Q: The target is a LytTR family DNA-binding domain-containing protein from Bacillaceae, possibly just one domain of it: ATIPSMSGHRGATALKTKSLQKDDIFVERTGRSTTIVTTTGDIQTYQTLNELKGDLAEKDFIRSHRSFIINIHYIKNFSAYAKNSFIVSFEGTDKKAMMTKQQLEYFKKYYF

The starting binder is a nanobody: EVQLVESGGGLVQAGGSLRLSCVASGIKIGYRRMAWYRQPPGNERDWVATIWIQMTKYADSVKGRFTVSRDNAKNTLYLQMNSLEPEDTATYYCWDGRSDIWGQGTLVTVSS

Folding the sequences together gives this model.
């Protein structure tokens, strides 16, 4: 992976193969597009969630839901949403992600 | 630059209570994974309690008697210790899991 700009000018990085960075807050896949939410703005890419995960992601990120990867260091709260899912809120953005009950239990057992 | 400073230790009778404080500077404690450990005289440092996001867990030896909490406005982690026993005598340390920084410790002596 190459070193991109640190100030929210991640657009050039998004046009290339990208690995998740420690300051990325969460990732959402919507249709064919992927949004990386960062402390300084959003980055769009066509990479799938599987393509975005790398070695760093295991330590700092969890695949919380089929459509989301979240950074465990930015989690602020888990709120019940439906029988088997939770809304995840973050420090650094007002945007939300989702986490399945199964993944929350995994998180509690292996990360906590 | 990054510091954790514990206070609130002292001499207390068995059955008594103390509240320890850990004031952080150079970081915002936010929703970070933080913990209390203790080192009894002549022994190794033992885990006591962890807080992360809204989740807490405790060593079996303190469960039901100790409560970990934090006040983000004061940037302070707390350990409320009730029903103290002589076996709780130790130097208590605050730990930030994200930075791996330790405080200097505060001594708690529980007399019988």
């Amino acid at each position: 992976a190459t070193i991109p700009s640190m100030s929210g000018h991640r657009g050039a990085t998004a046009l290339k193969t990208k690995s998740l960075q420690k300051d990325d807050i969460f990732v959402e896949r919507t249709g064919r597009s992927t949004t990386i939410v960062t402390t300084t703005g959003d980055i769009q890419t066509y990479q799938t969630l599987n393509e975005l995960k790398g070695d760093l992601a295991e330590k700092d990120f969890i695949r919380s839901h089929r459509s989301f990867i979240i950074n465990i260091h930015y989690i602020k709260n888990f709120s019940a949403y439906a029988k088997n899912s939770f809304i995840v809120s973050f420090e650094g953005t007002d945007k939300k992600a989702m986490m399945t009950k199964q993944q929350l239990e995994y998180f509690k057992k292996y990360y906590f | 630059e990054v510091q954790l400073v514990e206070s609130g230790g002292g001499l207390v009778q068995a059955g008594g209570s103390l509240r320890l404080s850990c004031v952080a500077s150079g970081i915002k404690i936010g929703y970070r994974r933080m913990a209390w450990y203790r080192q009894p005289p002549g022994n190794e440092r033992d885990w006591v309690a962890t807080i992360w996001i809204q989740m807490t867990k405790y060593a079996d030896s303190v469960k039901g008697r100790f409560t970990v909490s934090r006040d983000n406005a004061k940037n302070t982690l707390y350990l409320q210790m009730n029903s103290l026993e002589p076996e709780d005598t130790a130097t208590y340390y605050c730990w930030d899991g994200r930075s791996d920084i330790w405080g200097q410790g505060t001594l708690v002596t529980v007399s019988s």

Where do they meet?

A: The binder's CDR loops cover the target's helical Ile72, His73, Phe107 and Tyr111, strand residues Lys76 and Phe78, and loop residues Glu91 and Phe112. Structures and outcomes here are computed, not measured. Numbering is sequential along each chain, with no antibody scheme. Mutations are always in the binder, and the residues they touch are the target's.

Q: What about glycine 30 to methionine, tryptophan 52 to arginine and arginine 98 to glutamate?

A: In CDR1, Gly30 grazes Glu91; in CDR2, Trp52 rests against Ile72, Phe107, Tyr111 and Phe112; in CDR3, Arg98 hydrogen-bonds to His73's backbone. The mutant is predicted to be very harmful, with no reliable pose. Burying a charge among hydrophobic residues may contribute.

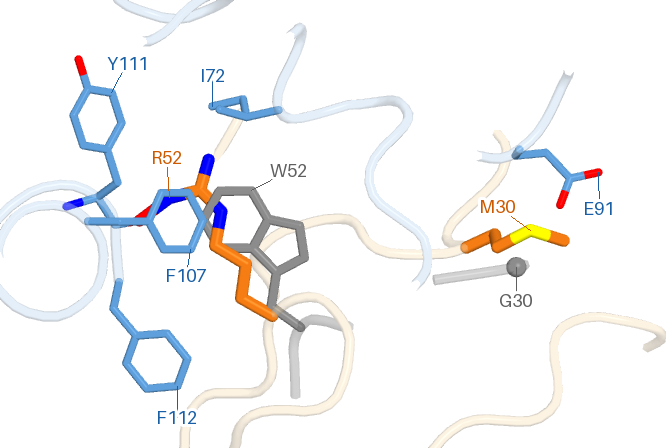
Tryptophan 52 to arginine and glycine 30 to methionine near Phe107 and Glu91, with old side chains gray, new ones orange and target residues blue. Only one of the repeated predictions is pictured each time, with dashes for its possible hydrogen bonds; some don't hold up in repeat predictions, and the text doesn't count them.

Q: Isoleucine 53 to leucine, with glutamine 54 to aspartate?

A: Ile53 touches Ile75, Lys76, Phe78 and Phe107, while Gln54 brushes Asn77 and Phe78. The predicted effect is negative. Leucine keeps only Lys76 and Phe78, and aspartate finds no lasting partner, so thinner packing may be responsible.

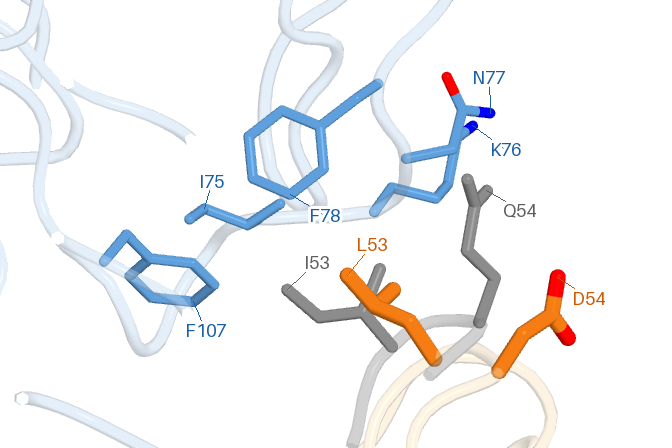
Isoleucine 53 to leucine and glutamine 54 to aspartate near Lys76 and Phe78.

Q: Isoleucine 53 to valine, with arginine 98 to histidine?

A: The originals contact the Ile75 region and His73, respectively. This is computed to be strongly unfavorable. No dependable pose emerges, perhaps because both replacements have less reach.

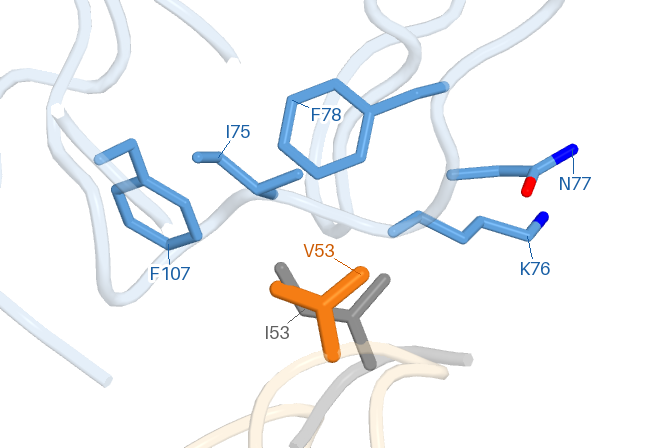
Isoleucine 53 to valine near Ile75 and Phe78.

Q: Threonine 50 to lysine, lysine 57 to leucine and arginine 98 to histidine?

A: Thr50 and Lys57 lie against Phe112, Lys57 also bonding to its backbone, and Arg98 holds His73. The set is predicted to destabilize the complex. Histidine still bonds to His73, but Lys50 hardly reaches Phe112 and leucine cannot make the backbone bond, probably loosening that end.

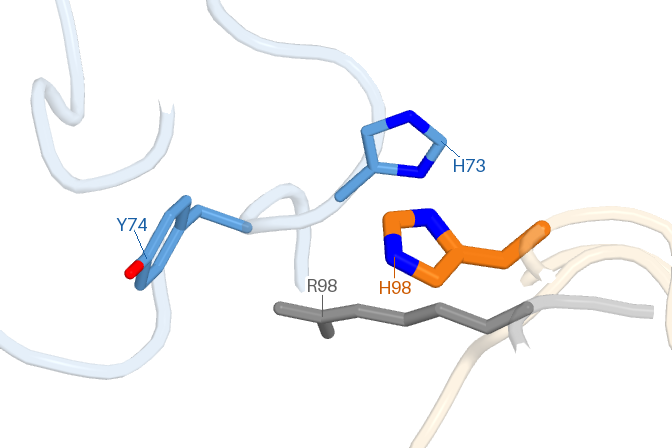
Arginine 98 to histidine beside His73 and Tyr74.

Q: Threonine 50 to leucine, tryptophan 52 to methionine and glutamine 54 to serine?

A: Thr50 meets Phe112, Trp52 the aromatic cluster, and Gln54 the edge of Asn77. This is predicted to be harmful. Leucine keeps Phe112 and serine is unengaged. Methionine trades Ile72 and Tyr111 for Ile75, and may fill the space less well than a ring.

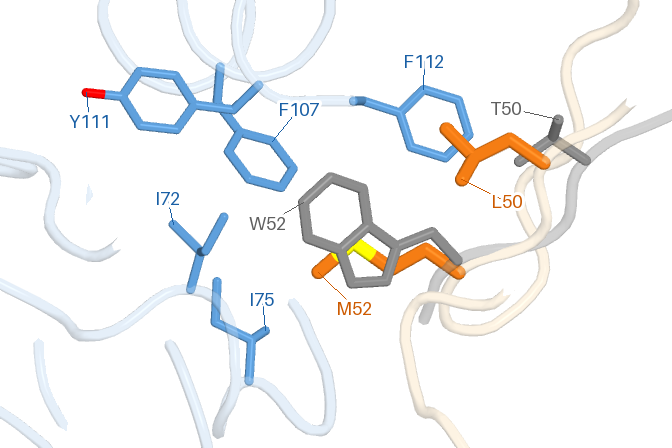
Tryptophan 52 to methionine and threonine 50 to leucine near Phe107 and Phe112.

Q: Arginine 33 to methionine, with tryptophan 52 to phenylalanine?

A: Arg33, in CDR1, skims Tyr111, which Trp52 also contacts. The pair is computed to be favorable and becomes the working design. Methionine reaches Ile72 and Phe107, while phenylalanine meets Ile75, Phe78, Phe107 and Phe112. Two nonpolar side chains plausibly suit this hydrophobic patch, though their contributions cannot be separated.

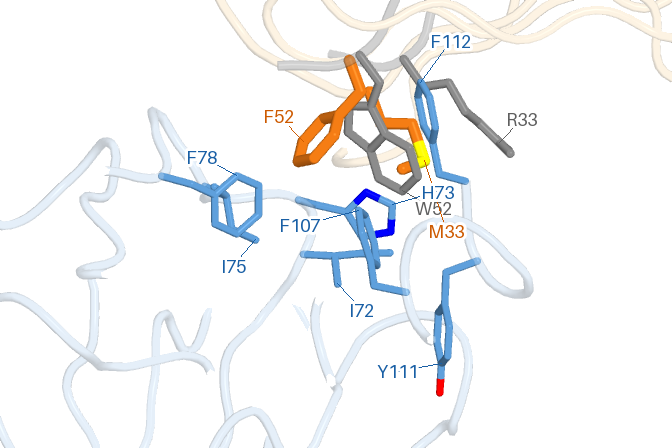
Tryptophan 52 to phenylalanine and arginine 33 to methionine near Ile72 and Phe107.

Q: Isoleucine 53 to leucine, glycine 97 to arginine and aspartate 100 to glutamate?

A: Ile53 now touches Lys76 and Phe78. In CDR3, Gly97 grazes His73 and Asp100 has no stable partner. The predicted effect is positive, and all three join the working design. Leucine keeps the same partners. Arginine bonds to the backbones of Lys59 and Tyr111 and lies along Ile72 and His73, while glutamate forms a salt bridge with Lys59. The longer CDR3 side chains probably supply the gain.

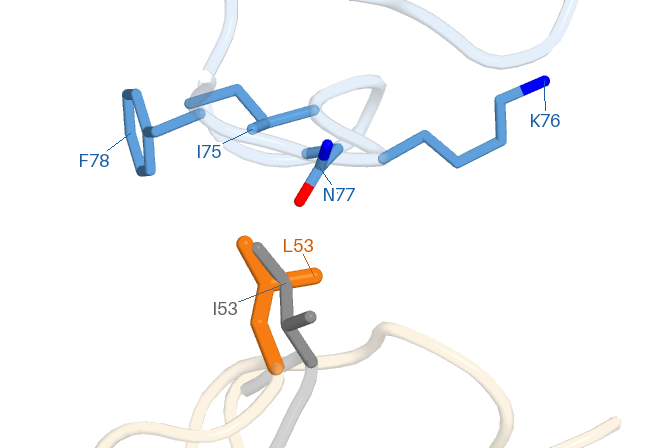
Isoleucine 53 to leucine beside Lys76 and Phe78.

Q: Threonine 50 to isoleucine, with arginine 98 to isoleucine?

A: In this design Thr50 hydrogen-bonds to Phe112's backbone, and Arg98 to Tyr74. The mutant is predicted to destabilize the complex severely and has no credible pose. Isoleucine's side chain can make neither bond, a possible cause.

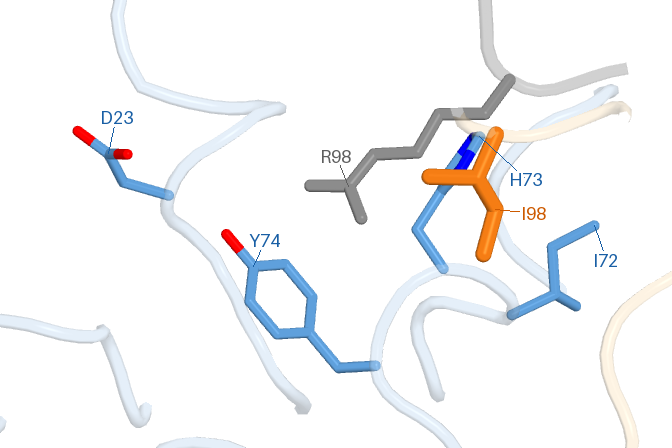
Arginine 98 to isoleucine near His73 and Tyr74.

Q: Lysine 57 to tyrosine, with glutamate 100 to tryptophan?

A: Lys57 bonds to the backbones of Lys108 and Lys109, and Glu100 pairs with Lys59. The predicted effect is strongly negative. Tyrosine retains only contact with Phe112, and tryptophan settles nowhere, suggesting that bulk cannot replace these polar links.

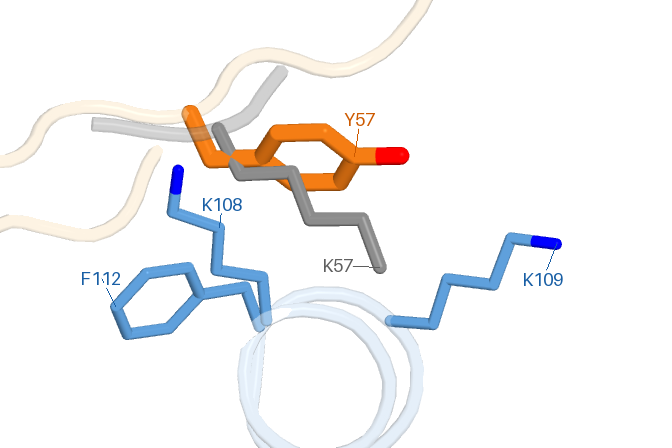
Lysine 57 to tyrosine near Lys108, Lys109 and Phe112.

Q: Tyrosine 31 to threonine, arginine 97 to lysine and arginine 98 to phenylalanine?

A: Tyr31 leans on Lys76 and Glu91, and the arginines surround His73. This is computed to be very unfavorable. Threonine scarcely reaches the target, lysine disengages, and phenylalanine touches Ile72 and His73 without bonding. Positive charge alone seems insufficient at 97.

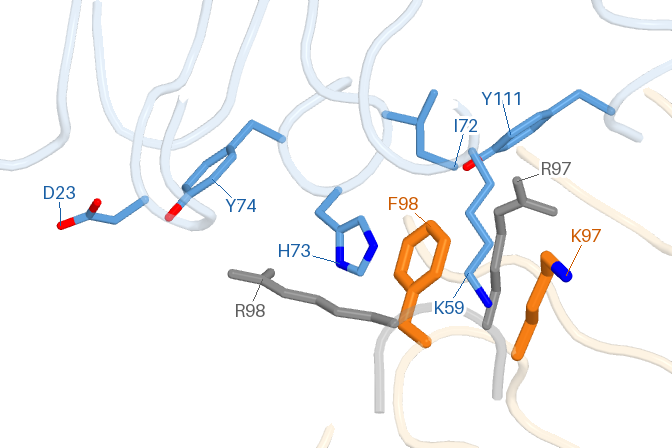
Arginine 97 to lysine and arginine 98 to phenylalanine near Ile72 and His73.

Q: Lysine 57 to methionine, with arginine 98 to lysine?

A: The originals bond to the Lys108 and Lys109 backbones and to Tyr74, respectively. The pair is predicted to be harmful. Methionine touches Lys108 and Phe112, and lysine His73, but those hydrogen bonds vanish, which likely explains the decline.

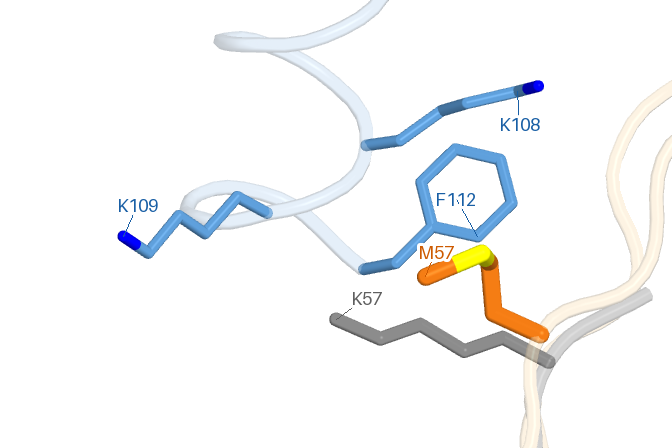
Lysine 57 to methionine near Lys108 and Phe112.

Q: Phenylalanine 52 to histidine, leucine 53 to glycine and glutamate 100 to aspartate?

A: Phe52 sits against Ile75, Phe107 and Phe112, Leu53 against Lys76 and Phe78, and Glu100 against Lys59. A large destabilization of the complex is predicted. Histidine bonds to Ile72's backbone, but that apparently cannot offset glycine's lost packing and aspartate's missing salt bridge.

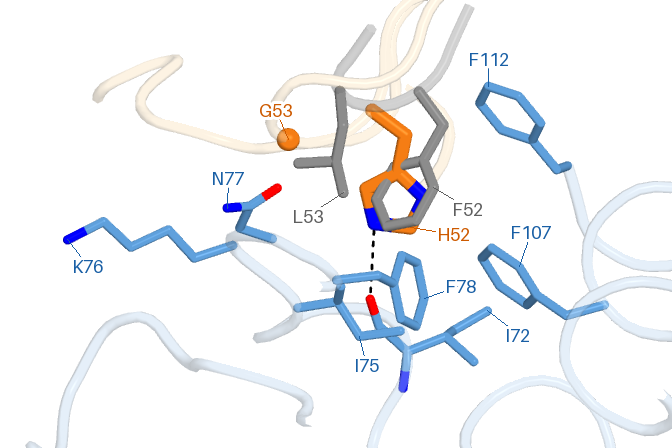
Phenylalanine 52 to histidine and leucine 53 to glycine near Phe78 and Phe107.

Q: Tyrosine 31 to arginine, methionine 55 to alanine and arginine 98 to glutamate?

A: Tyr31 contacts Lys76 and Glu91; Met55 spans Phe78, Lys108 and Phe112; Arg98 holds His73 and Tyr74. The predicted effect is sharply negative, leaving no trustworthy pose. Disturbing all three loops obscures the cause.

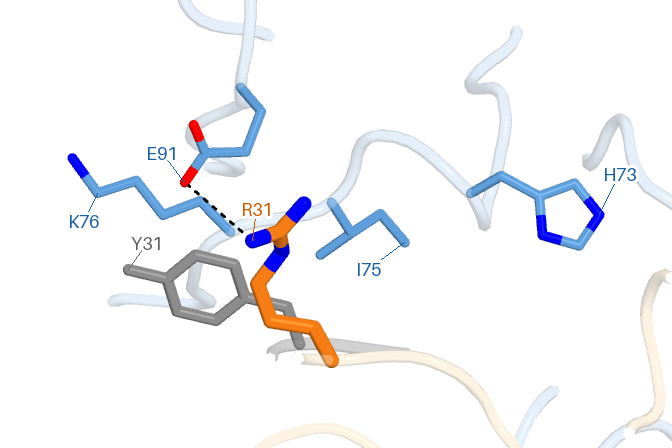
Tyrosine 31 to arginine near Lys76 and Glu91.

Q: Tyrosine 31 to glutamine, with arginine 97 to aspartate?

A: Tyr31 covers Lys76 and Glu91, and Arg97 links the Lys59 and Tyr111 backbones. This is predicted to be very harmful, and placement is uncertain. Aspartate cannot donate hydrogen bonds to backbone carbonyls, which may contribute.

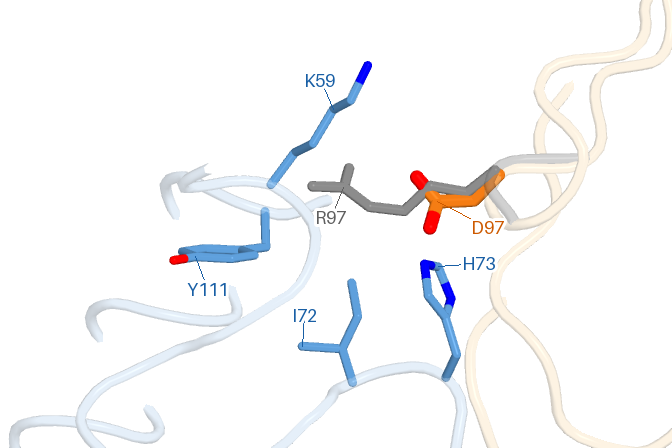
Arginine 97 to aspartate near Lys59 and Tyr111, laid onto the working design's pose.

Q: Phenylalanine 52 to tryptophan, with arginine 97 to serine?

A: Phe52 occupies the hydrophobic patch, and Arg97 reaches Lys59 and Tyr111. The pair is computed to be highly unfavorable. Tryptophan keeps the patch and adds Ile72, but serine bonds only to His73, and the binder's Met33 loses Phe107 and Tyr111. Lost reach and crowding are both plausible.

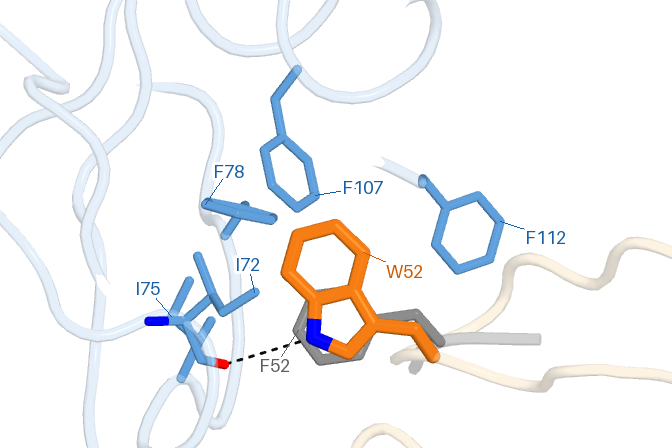
Phenylalanine 52 to tryptophan near Ile72, Phe107 and Phe112.

Q: Glycine 30 to threonine, with glutamine 54 to asparagine?

A: Gly30 has no regular partner here, and Gln54 only brushes Asn77. The mutant is predicted to be helpful and becomes the working design. Neither new residue steadily touches the target, so contacts do not explain the gain.

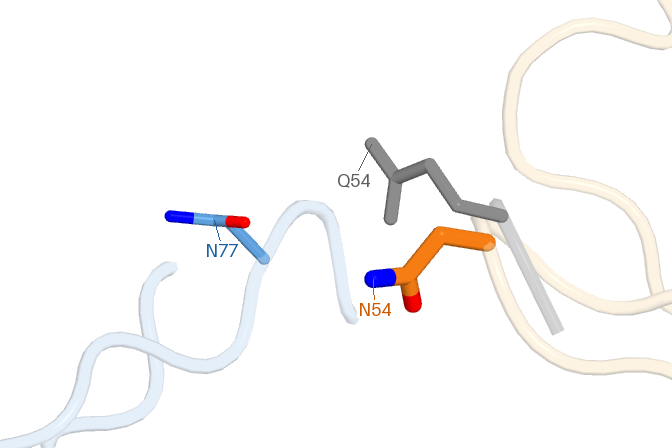
Glutamine 54 to asparagine near Asn77.

Q: Tyrosine 31 to histidine, with leucine 53 to glutamate?

A: Both originals touch Lys76, with Tyr31 also on Glu91 and Leu53 on Phe78. The predicted effect is strongly negative. Histidine keeps its partners and bonds to Lys76's backbone, whereas glutamate loses Phe78, so a charge at 53 is the likelier problem.

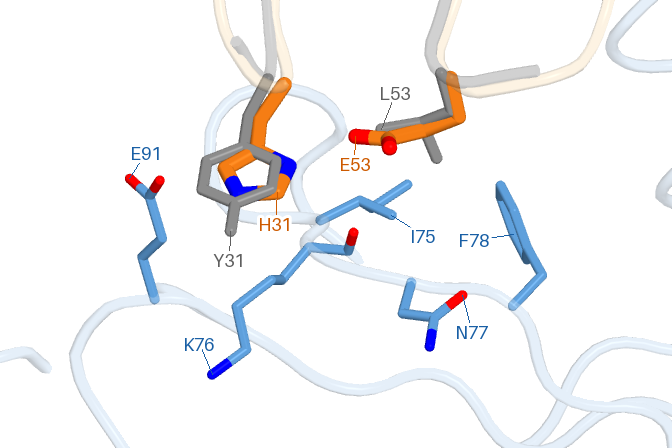
Tyrosine 31 to histidine and leucine 53 to glutamate near Lys76 and Phe78.

Q: Tyrosine 31 to aspartate, with phenylalanine 52 to asparagine?

A: These rings contact Lys76 and Glu91, and Ile75, Phe107 and Phe112, respectively. Their replacement is predicted to destabilize the complex greatly, without a convincing pose. Small polar side chains presumably cover these surfaces poorly.

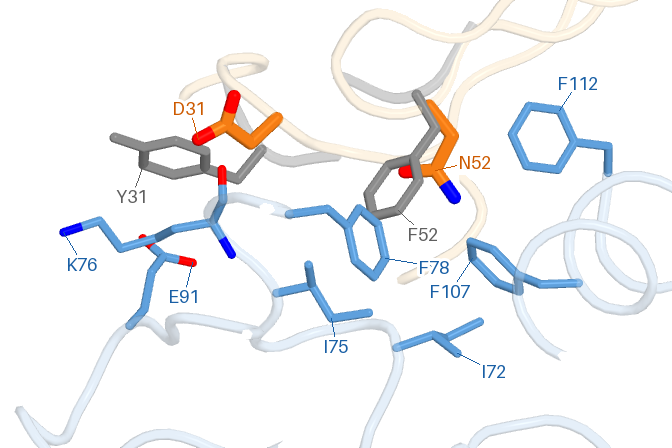
Phenylalanine 52 to asparagine and tyrosine 31 to aspartate near Phe107 and Glu91, laid onto the working design's pose.

Q: Phenylalanine 52 to tryptophan, with arginine 97 to phenylalanine?

A: Phe52 lies in the patch, and Arg97 bonds to the Lys59 and Tyr111 backbones. This is computed to be very unfavorable. Tryptophan stays well surrounded, but phenylalanine merely grazes His73, pointing toward the lost arginine bonds.

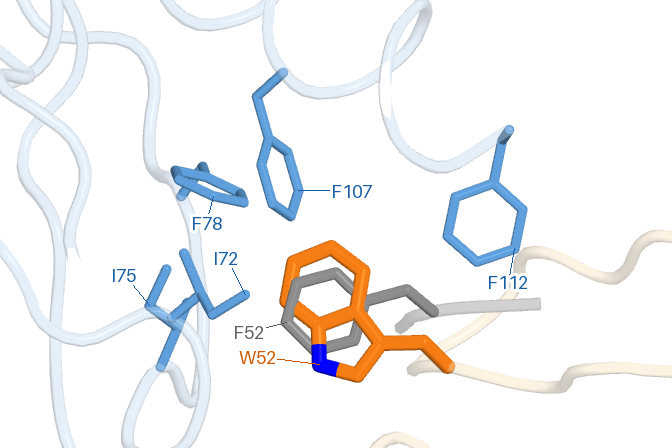
Phenylalanine 52 to tryptophan near Phe78, Phe107 and Phe112.

Q: Which design is best overall?

A: The working design, which carries Thr30, Met33, Phe52, Leu53, Asn54, Arg97 and Glu100 and is predicted to be far better than the start, with a confidently modelled interface: EVQLVESGGGLVQAGGSLRLSCVASGIKITYRMMAWYRQPPGNERDWVATIFLNMTKYADSVKGRFTVSRDNAKNTLYLQMNSLEPEDTATYYCWDRRSEIWGQGTLVTVSS

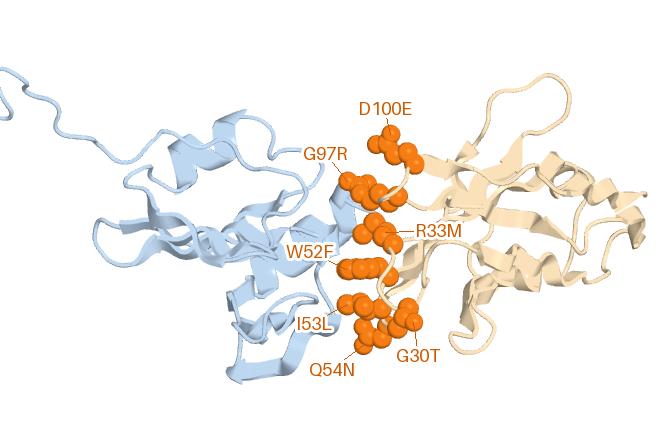
The final complex, with the target pale blue, the binder pale orange and side chains that differ from the start as orange spheres.

Q: What does this target want from a binder?

A: The predictions favor a hydrophobic center with polar links around it. The binder's Met33, Phe52, Leu53 and Met55 cover the target's Ile75, Phe78, Phe107, Tyr111 and Phe112, flanked by binder Tyr31 on Lys76 and Glu91 and binder Thr50 on Phe112. Long hydrogen-bond donors suit the rim: binder Lys57 for the Lys108 and Lys109 backbones, Arg97 for the Lys59 and Tyr111 backbones, and Arg98 for His73 and Tyr74. Glutamate at 100 reaches the target's Lys59 where aspartate does not.

The predictions disfavor polar or tiny residues at 52 and 53, and replacing Tyr31, Lys57 or either CDR3 arginine. Every mutant combines mutations, so these preferences remain inferences.